# Mutational Analysis of a Nanobody Designed Against a Bacterial Glutaredoxin Domain

The target was a bacterial glutaredoxin domain-containing protein, represented by a sequence that may be a single domain of it: MEEYLMVKNITIFTTKTCAYCPMVKKYLAAKGLGYDEVNLDEEPHRQQEALAISGALTVPVTVVTKHDDSQEVVVGYNLAKLAPAVS

The starting binder was a nanobody (VHH) with this sequence: EVKLVESGGGLVQPGGSLRLSCAASGGDFSDYAMGWYRQTPGKQRDLVADITSIGLTRYGDSVKGRFTISRDNTKNTVYLQMNSLKPEDTAVYYCARADGGYLHDGEDAYPYWGQGTQVTVSS

Backbone model:
Amino acid sequence: MEEYLMVKNITIFTTKTCAYCPMVKKYLAAKGLGYDEVNLDEEPHRQQEALAISGALTVPVTVVTKHDDSQEVVVGYNLAKLAPAVS
Amino acid sequence: EVKLVESGGGLVQPGGSLRLSCAASGGDFSDYAMGWYRQTPGKQRDLVADITSIGLTRYGDSVKGRFTISRDNTKNTVYLQMNSLKPEDTAVYYCARADGGYLHDGEDAYPYWGQGTQVTVSS
């Protein structure tokens, strides 16, 4: 039952000038969690993906995929939402 | 040097339309998000519209459905089409440019600003 709620994958959408993006990455690293980074200045074609998932034109956007393929989306540097999502 | 020059402001009756233009120089225009903000005396600048480097848009709640932001990368110009204008739209309108193609959370999303153009909606 609980295995399907465990973290399967984490993706973070960033930009080159995003001050809060390194803070999210540091938090995940401190928890021993790996993640895939999508830099929207390097891959501008993926901007539509970030918008569709988050409803926001801003980064950071952290997408936590669970083993049942459900997703938790955290917009911004928001530990109140991010901590439960990765627990 | 980044330079942004707004034009197209003026006096218009309620219900009328205006098109604002912002000519940008000083870099690869197509790489950057652009925005329109407006300010009335004594108040902070308010978001009117943003457009990303690939054309994704965001609008302030009070202008949704009436205003359209667009860009022409061959002319290094961003536009604001303003329809169904109301007296409450009276403000100085500023063009802004980001340092990237998408926006980020936090301060100084827009480091570059134009001088502004006055829009007055009055009968």

The site on the target comprised a loop running from Gly55 to Pro60, a helix bearing Pro44, Gln47, Gln48 and Leu51, and nearby residues including Thr17, Cys18, Tyr20, Leu40 and Asp41. The nanobody approached it with CDR2 and CDR3. Residues are numbered sequentially along each chain, not by an antibody scheme. Each variant was made from the running best, initially the starting design, and compared with it. All structures, and all effects on binding, were computed rather than measured.

(1) The mutation Leu103→Tyr replaced a CDR3 residue that lay against the target's Leu57 and Thr58 and formed backbone hydrogen bonds with its Leu57 and Val59. Predicted binding was greatly reduced. The variant could not be placed reliably on the target, but a plausible inference is that an aromatic ring was too bulky for a spot where the two backbones ran so close.

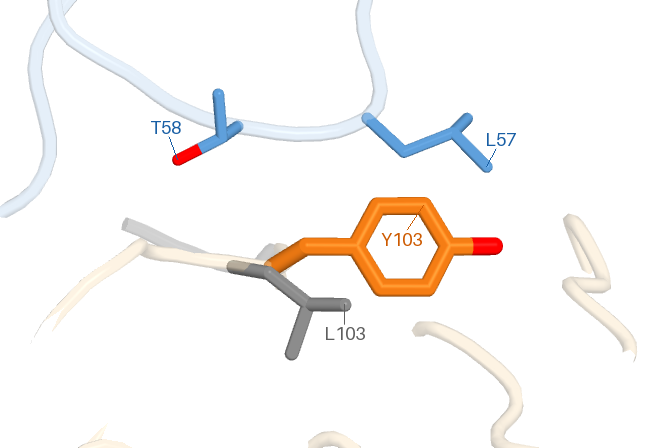
Leu103→Tyr, with the old side chain in gray, the new one in orange, and the target's Leu57 and Thr58 in blue. Only one of the repeated predictions is pictured each time, with dashes for its possible hydrogen bonds; the description keeps to bonds found in a majority of the models.

(2) Tyr102→Gln and Asp105→Phe were made together in CDR3. Tyr102 had nestled among the target's Leu40, Gln47, Leu57, Thr58 and Val59 and hydrogen-bonded to its Ala56 backbone, while Asp105 had touched target Tyr20 and paired backbones with Val59. The variant ranked far lower and yielded no dependable pose. Losing the well-enclosed ring may have been responsible, although the mutations were not separated.

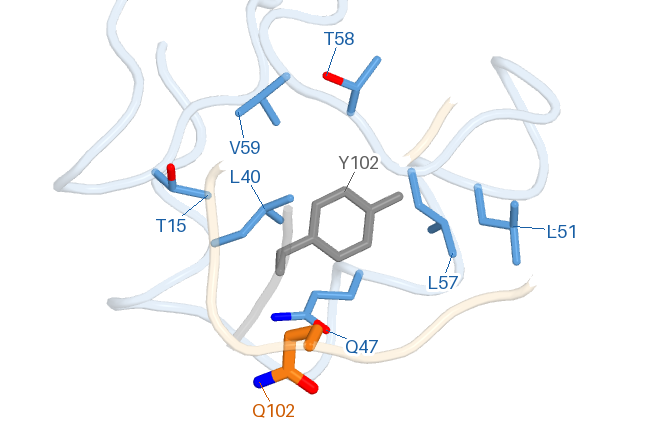
Tyr102→Gln among target residues including Leu40, Gln47, Leu57 and Val59.

(3) Tyr102→Lys and Leu103→Ser changed adjacent CDR3 residues, both of which had rested on the target's Leu57 and Thr58. The predicted effect was strongly negative, and the binding mode became uncertain. A flexible, charged lysine and a small, polar serine probably could not replace the nonpolar surface that had covered this loop.

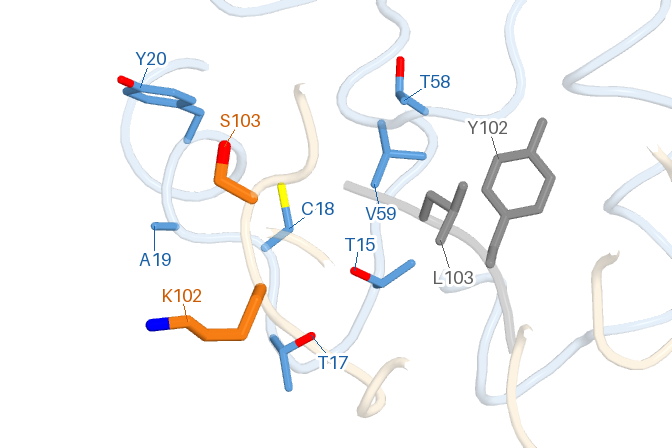
Tyr102→Lys and Leu103→Ser, overlaid on the earlier design's pose, with target residues including Cys18, Tyr20, Thr58 and Val59.

(4) Arg58→Val in CDR2 was combined with His104→Ile in CDR3. The arginine had contacted target Leu57, and the histidine target Thr17 and Cys18. Predicted binding was essentially unchanged, and neither mutation was kept. The new valine still reached Leu57, whereas the isoleucine retained only Cys18. Both positions seemed to accept an aliphatic residue, though opposing effects could have cancelled.

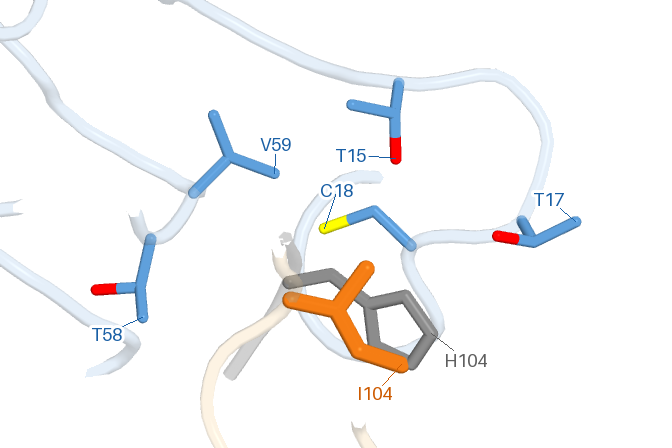
His104→Ile beside the target's Thr15, Thr17, Cys18, Thr58 and Val59.

(5) Tyr102→Leu and Gly106→Lys altered the CDR3 tyrosine lodged between the target's Leu40, Gln47 and Leu57 loop, and a glycine that only grazed target Tyr20. This variant underperformed severely in silico, leaving no trustworthy model of the complex. Leucine may have filled the tyrosine's space poorly despite being hydrophobic, or the loop may have needed the flexibility of glycine.

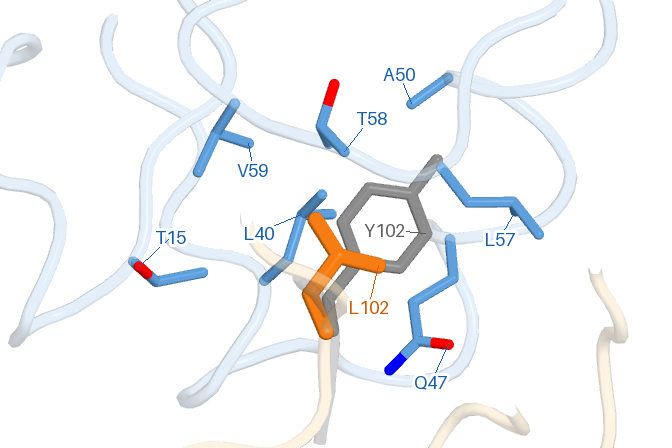
Tyr102→Leu with surrounding target residues, including Leu40, Gln47, Ala50 and Val59.

(6) Ser53→Leu in CDR2 accompanied Gly101→Asn in CDR3. The serine had hydrogen-bonded to target Gln47, and the glycine backbone to target Asp41 and Gln47. The pair ranked far below the running best, and its contacts could not be assigned with confidence. Leucine lacks a hydroxyl and asparagine adds a side chain where there was none, so either could have disturbed the polar network around Gln47.

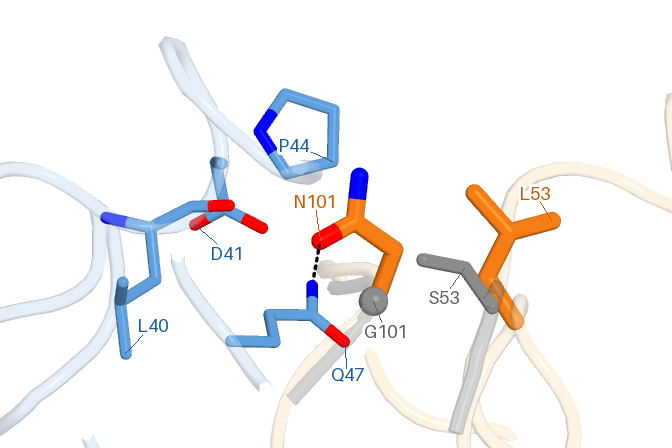
Gly101→Asn and Ser53→Leu near the target's Leu40, Asp41, Pro44 and Gln47.

(7) Leu56→Trp enlarged a CDR2 residue that sat against Gln47, Gln48 and Leu51 of the target helix and also reached target Leu57. The predicted effect was large and negative. No reliable pose emerged, but the indole was presumably too big for the surface that leucine had occupied.

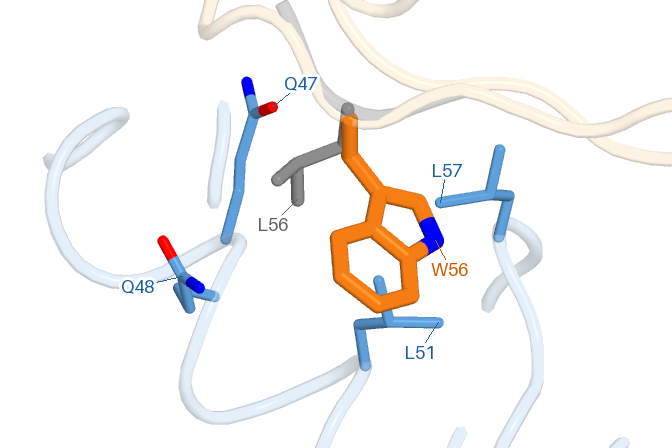
Leu56→Trp, superimposed on the earlier design's pose, with the target's Gln47, Gln48, Leu51 and Leu57.

(8) Ser53→Gly and Ile54→Glu were introduced in CDR2, where the serine had bonded to target Gln47 and the isoleucine had covered target Pro44 and Gln47. Predicted binding fell sharply, and the nanobody's placement was left unresolved. Possible causes were the lost hydroxyl, a looser backbone, and a charge set against the nonpolar proline ring.

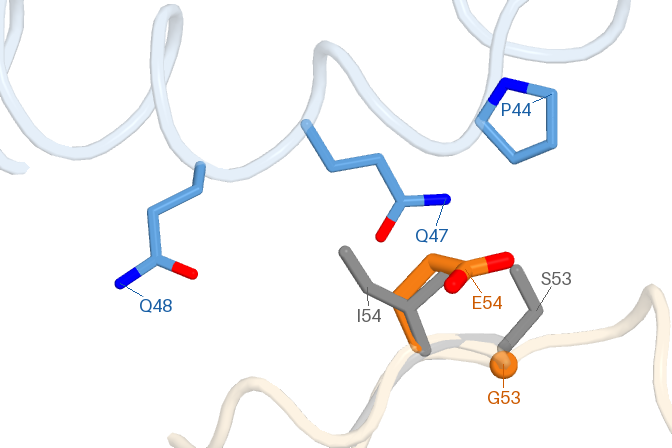
Ile54→Glu and Ser53→Gly, laid onto the earlier design's pose, with the target's Pro44, Gln47 and Gln48.

(9) Leu56→His exchanged the CDR2 leucine that bridged the target's helix and its Leu57. The variant ranked much lower, with no credible docked arrangement. Since histidine is considerably smaller than tryptophan, bulk alone seemed an incomplete explanation at this position. The two results suggested that an aliphatic side chain fitted better than a flat ring.

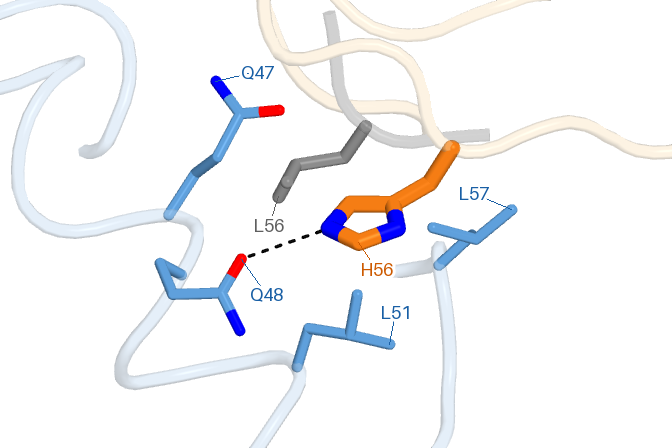
Leu56→His facing the target's Gln47, Gln48, Leu51 and Leu57.

(10) Leu103→Ile substituted an isomer for the CDR3 leucine that touched target Leu57 and Thr58 and paired with the backbone of Leu57 and Val59. The modelled interface deteriorated. Isoleucine kept the packing against Leu57 and the bond to Val59, but lost the Thr58 contact and the bond to Leu57. Branching at the β-carbon, next to the main chain, probably hindered close backbone pairing.

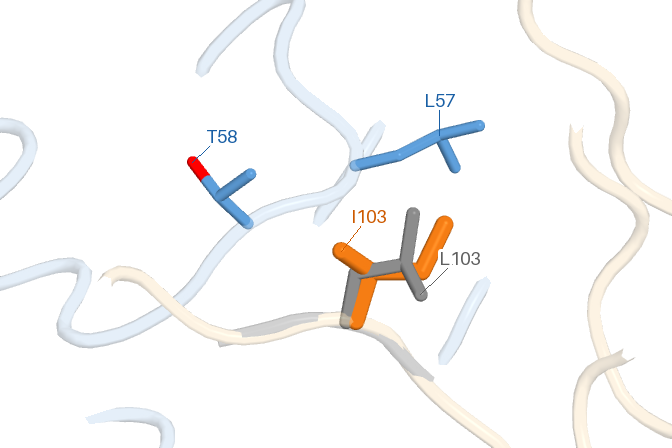
Leu103→Ile alongside the target's Leu57 and Thr58.

(11) Tyr102→Phe and Leu103→Val removed the hydroxyl of the tyrosine bonded to target Ala56 and shortened the leucine lying on target Leu57 and Thr58. Predicted binding was reduced. Phenylalanine preserved the ring's packing and added target Thr15, but made no bond to Ala56. Valine touched only Leu57 and lost the backbone bonds, while binder His104 parted from target Thr17. This was consistent with a penalty for β-branching at position 103, although the missing hydroxyl may also have mattered.

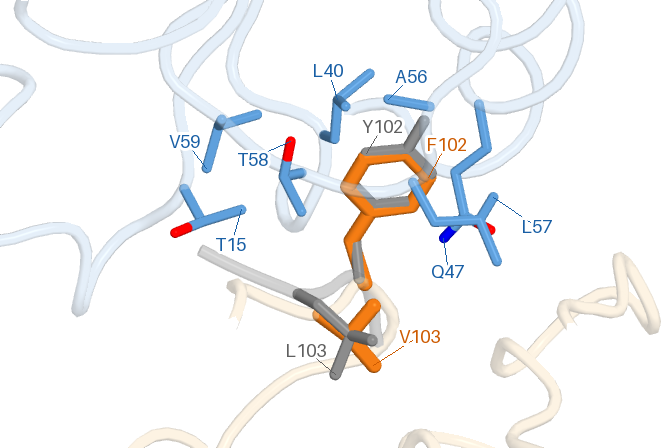
Tyr102→Phe and Leu103→Val with the target's Thr15, Leu40, Gln47 and Ala56 to Val59.

(12) Asp99→Lys reversed the charge of a CDR3 residue in marginal contact with the target's Lys16 and Thr17. The variant underperformed in silico. The new lysine packed against Thr17, but binder Leu103 lost target Thr58, and binder Asp105 gained that contact while losing its backbone bond to target Val59. The mutation appeared to have shifted CDR3, perhaps through repulsion from Lys16.

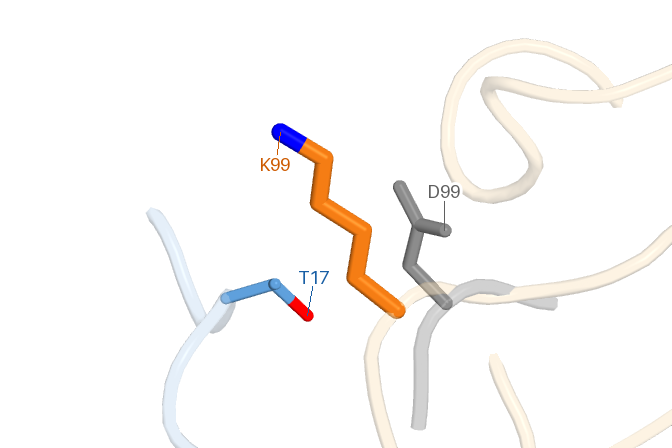
Asp99→Lys next to the target's Thr17.

(13) Ile54→Leu in CDR2 was paired with His104→Tyr in CDR3. The isoleucine had lain over target Pro44 and Gln47, and the histidine against target Thr17 and Cys18. The predicted effect was strongly negative, and no pose could be trusted. Because histidine had been replaceable in variant 4, crowding by the larger tyrosine seemed likelier than a need for imidazole, but the altered shape at position 54 could equally have been the cause.

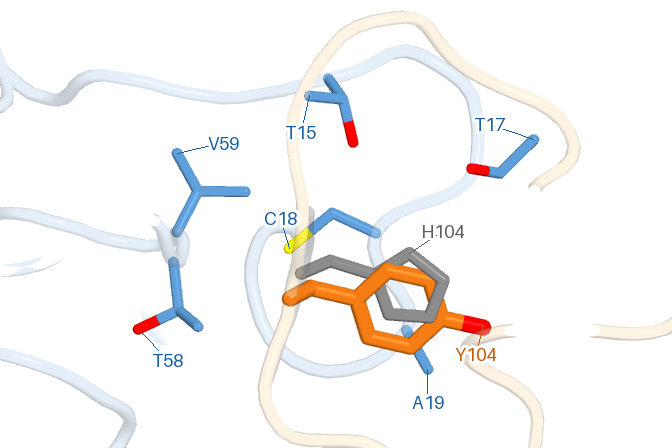
His104→Tyr near target residues including Thr15, Thr17, Cys18 and Ala19.

(14) Asp105→Ile placed a hydrophobic side chain at the CDR3 position that touched target Tyr20 and shared a backbone hydrogen bond with target Val59. The variant ranked about level with the running best and was not carried forward. Isoleucine maintained both interactions and added a contact with target Thr58. The carboxylate thus appeared dispensable, as might be expected when the hydrogen bond came from the main chain.

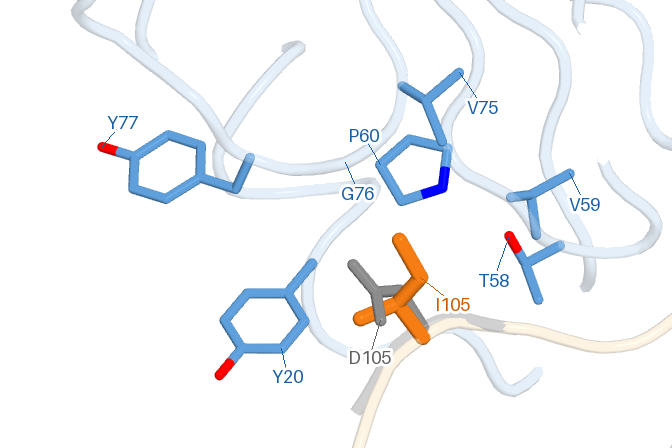
Asp105→Ile amid target residues including Tyr20, Thr58, Val59 and Pro60.

(15) Thr52→Gly removed a CDR2 side chain at a position that hydrogen-bonded to target Gln47 and leaned on target Leu57. Predicted binding was greatly reduced, and the complex could no longer be modelled with confidence. Glycine probably left a gap between these target residues and may also have made CDR2 more mobile.

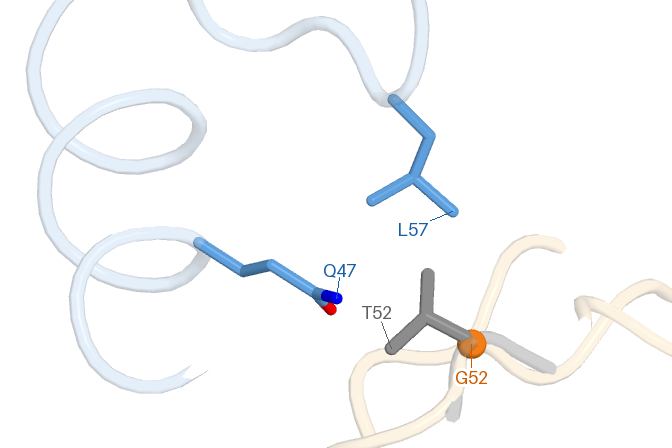
Thr52→Gly, overlaid on the earlier design's pose, with the target's Gln47 and Leu57.

(16) Arg58→Leu replaced the CDR2 arginine that rested against target Leu57. The modelled interface improved, and this variant became the running best. The new leucine kept the same partner, while binder Asp99 gained packing and a hydrogen bond with target Thr17. A nonpolar residue plausibly suited Leu57 better than a charged one. Valine in variant 4 may have been too short, or offset by its companion mutation, but the local contacts did not explain the difference.

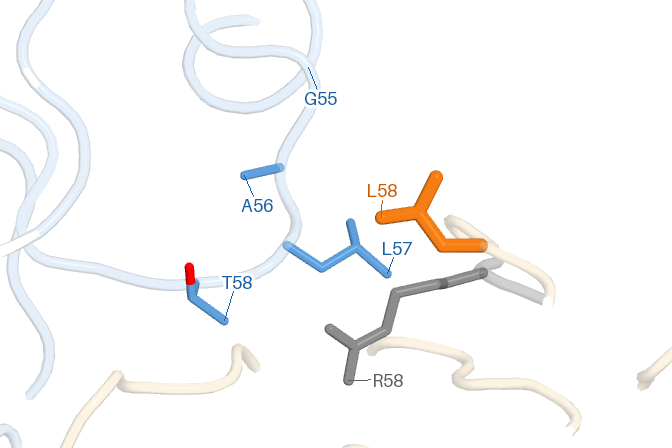
Arg58→Leu beside the target's Gly55, Ala56, Leu57 and Thr58.

(17) Thr52→Val and Asp105→Ile were added to the design carrying Leu58. There, the threonine bonded to target Gln47 and touched target Leu57, while the aspartate made only its backbone bond to target Val59. The variant outperformed the running best in silico and replaced it. Valine packed against both Gln47 and Leu57, suggesting that filling this space mattered more than the hydroxyl. Isoleucine kept the backbone bond and reached the target's Tyr20, Pro60 and Gly76, although binder Asp99 lost its contacts with target Thr17. Broader nonpolar packing was a likely reason, but neither mutation could be credited alone, since Asp105→Ile had been tested singly only in the starting design.

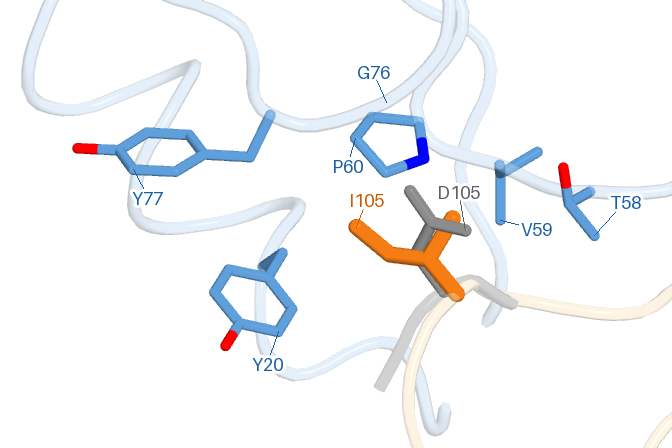
Asp105→Ile with target residues including Tyr20, Val59, Pro60 and Gly76.

(18) Ile105→Leu moved the branch point of the CDR3 side chain that lay against the target's Tyr20, Pro60 and Gly76. The variant ranked lower, so isoleucine was retained. Leucine preserved the Tyr20 contact and the backbone bond to target Val59, but touched target Thr58 in place of Pro60 and Gly76. Shape, and not hydrophobicity alone, appeared to determine the fit.

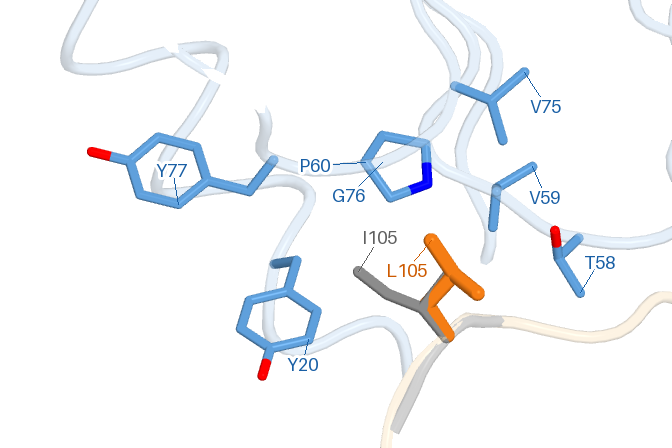
Ile105→Leu among target residues including Tyr20, Thr58, Pro60 and Gly76.

The best design overall was variant 17, carrying Thr52→Val, Arg58→Leu and Asp105→Ile. It ranked far higher than the starting design, and its interface was predicted with confidence. Its sequence was: EVKLVESGGGLVQPGGSLRLSCAASGGDFSDYAMGWYRQTPGKQRDLVADIVSIGLTLYGDSVKGRFTISRDNTKNTVYLQMNSLKPEDTAVYYCARADGGYLHIGEDAYPYWGQGTQVTVSS

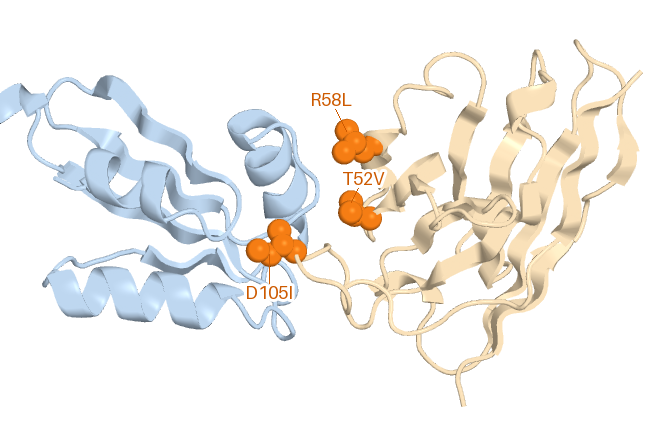
The whole final complex, with the target in pale blue, the binder in pale orange, and side chains that differ from the start as orange spheres.

Taken together, the predictions favored a binder whose CDR3 paired with the backbone of the target's Leu57 and Val59 through positions 103 and 105. The preferred side chains were tyrosine at 102, combining ring packing with hydrogen bonds to the target backbone, leucine at 103, and isoleucine at 105, directed toward the target's Tyr20, Pro60 and Gly76. Binder Gly101 supplied backbone bonds to target Asp41 and Gln47. Binder His104 met target Thr17 and Cys18, although isoleucine seemed tolerable there.

In CDR2, the predictions favored moderately sized aliphatic residues, namely Val52, Ile54, Leu56 and Leu58, covering the target's helix and its Leu57, with binder Ser53 providing a hydrogen bond to target Gln47. They disfavored rings at binder positions 56 and 103, β-branching at 103, glycine at 52, lysine at 99, and leucine in place of isoleucine at 105. Every variant altering position 53, 54, 101 or 102 also ranked lower, but these were changed only in double mutants, so the case for preserving each one was less direct.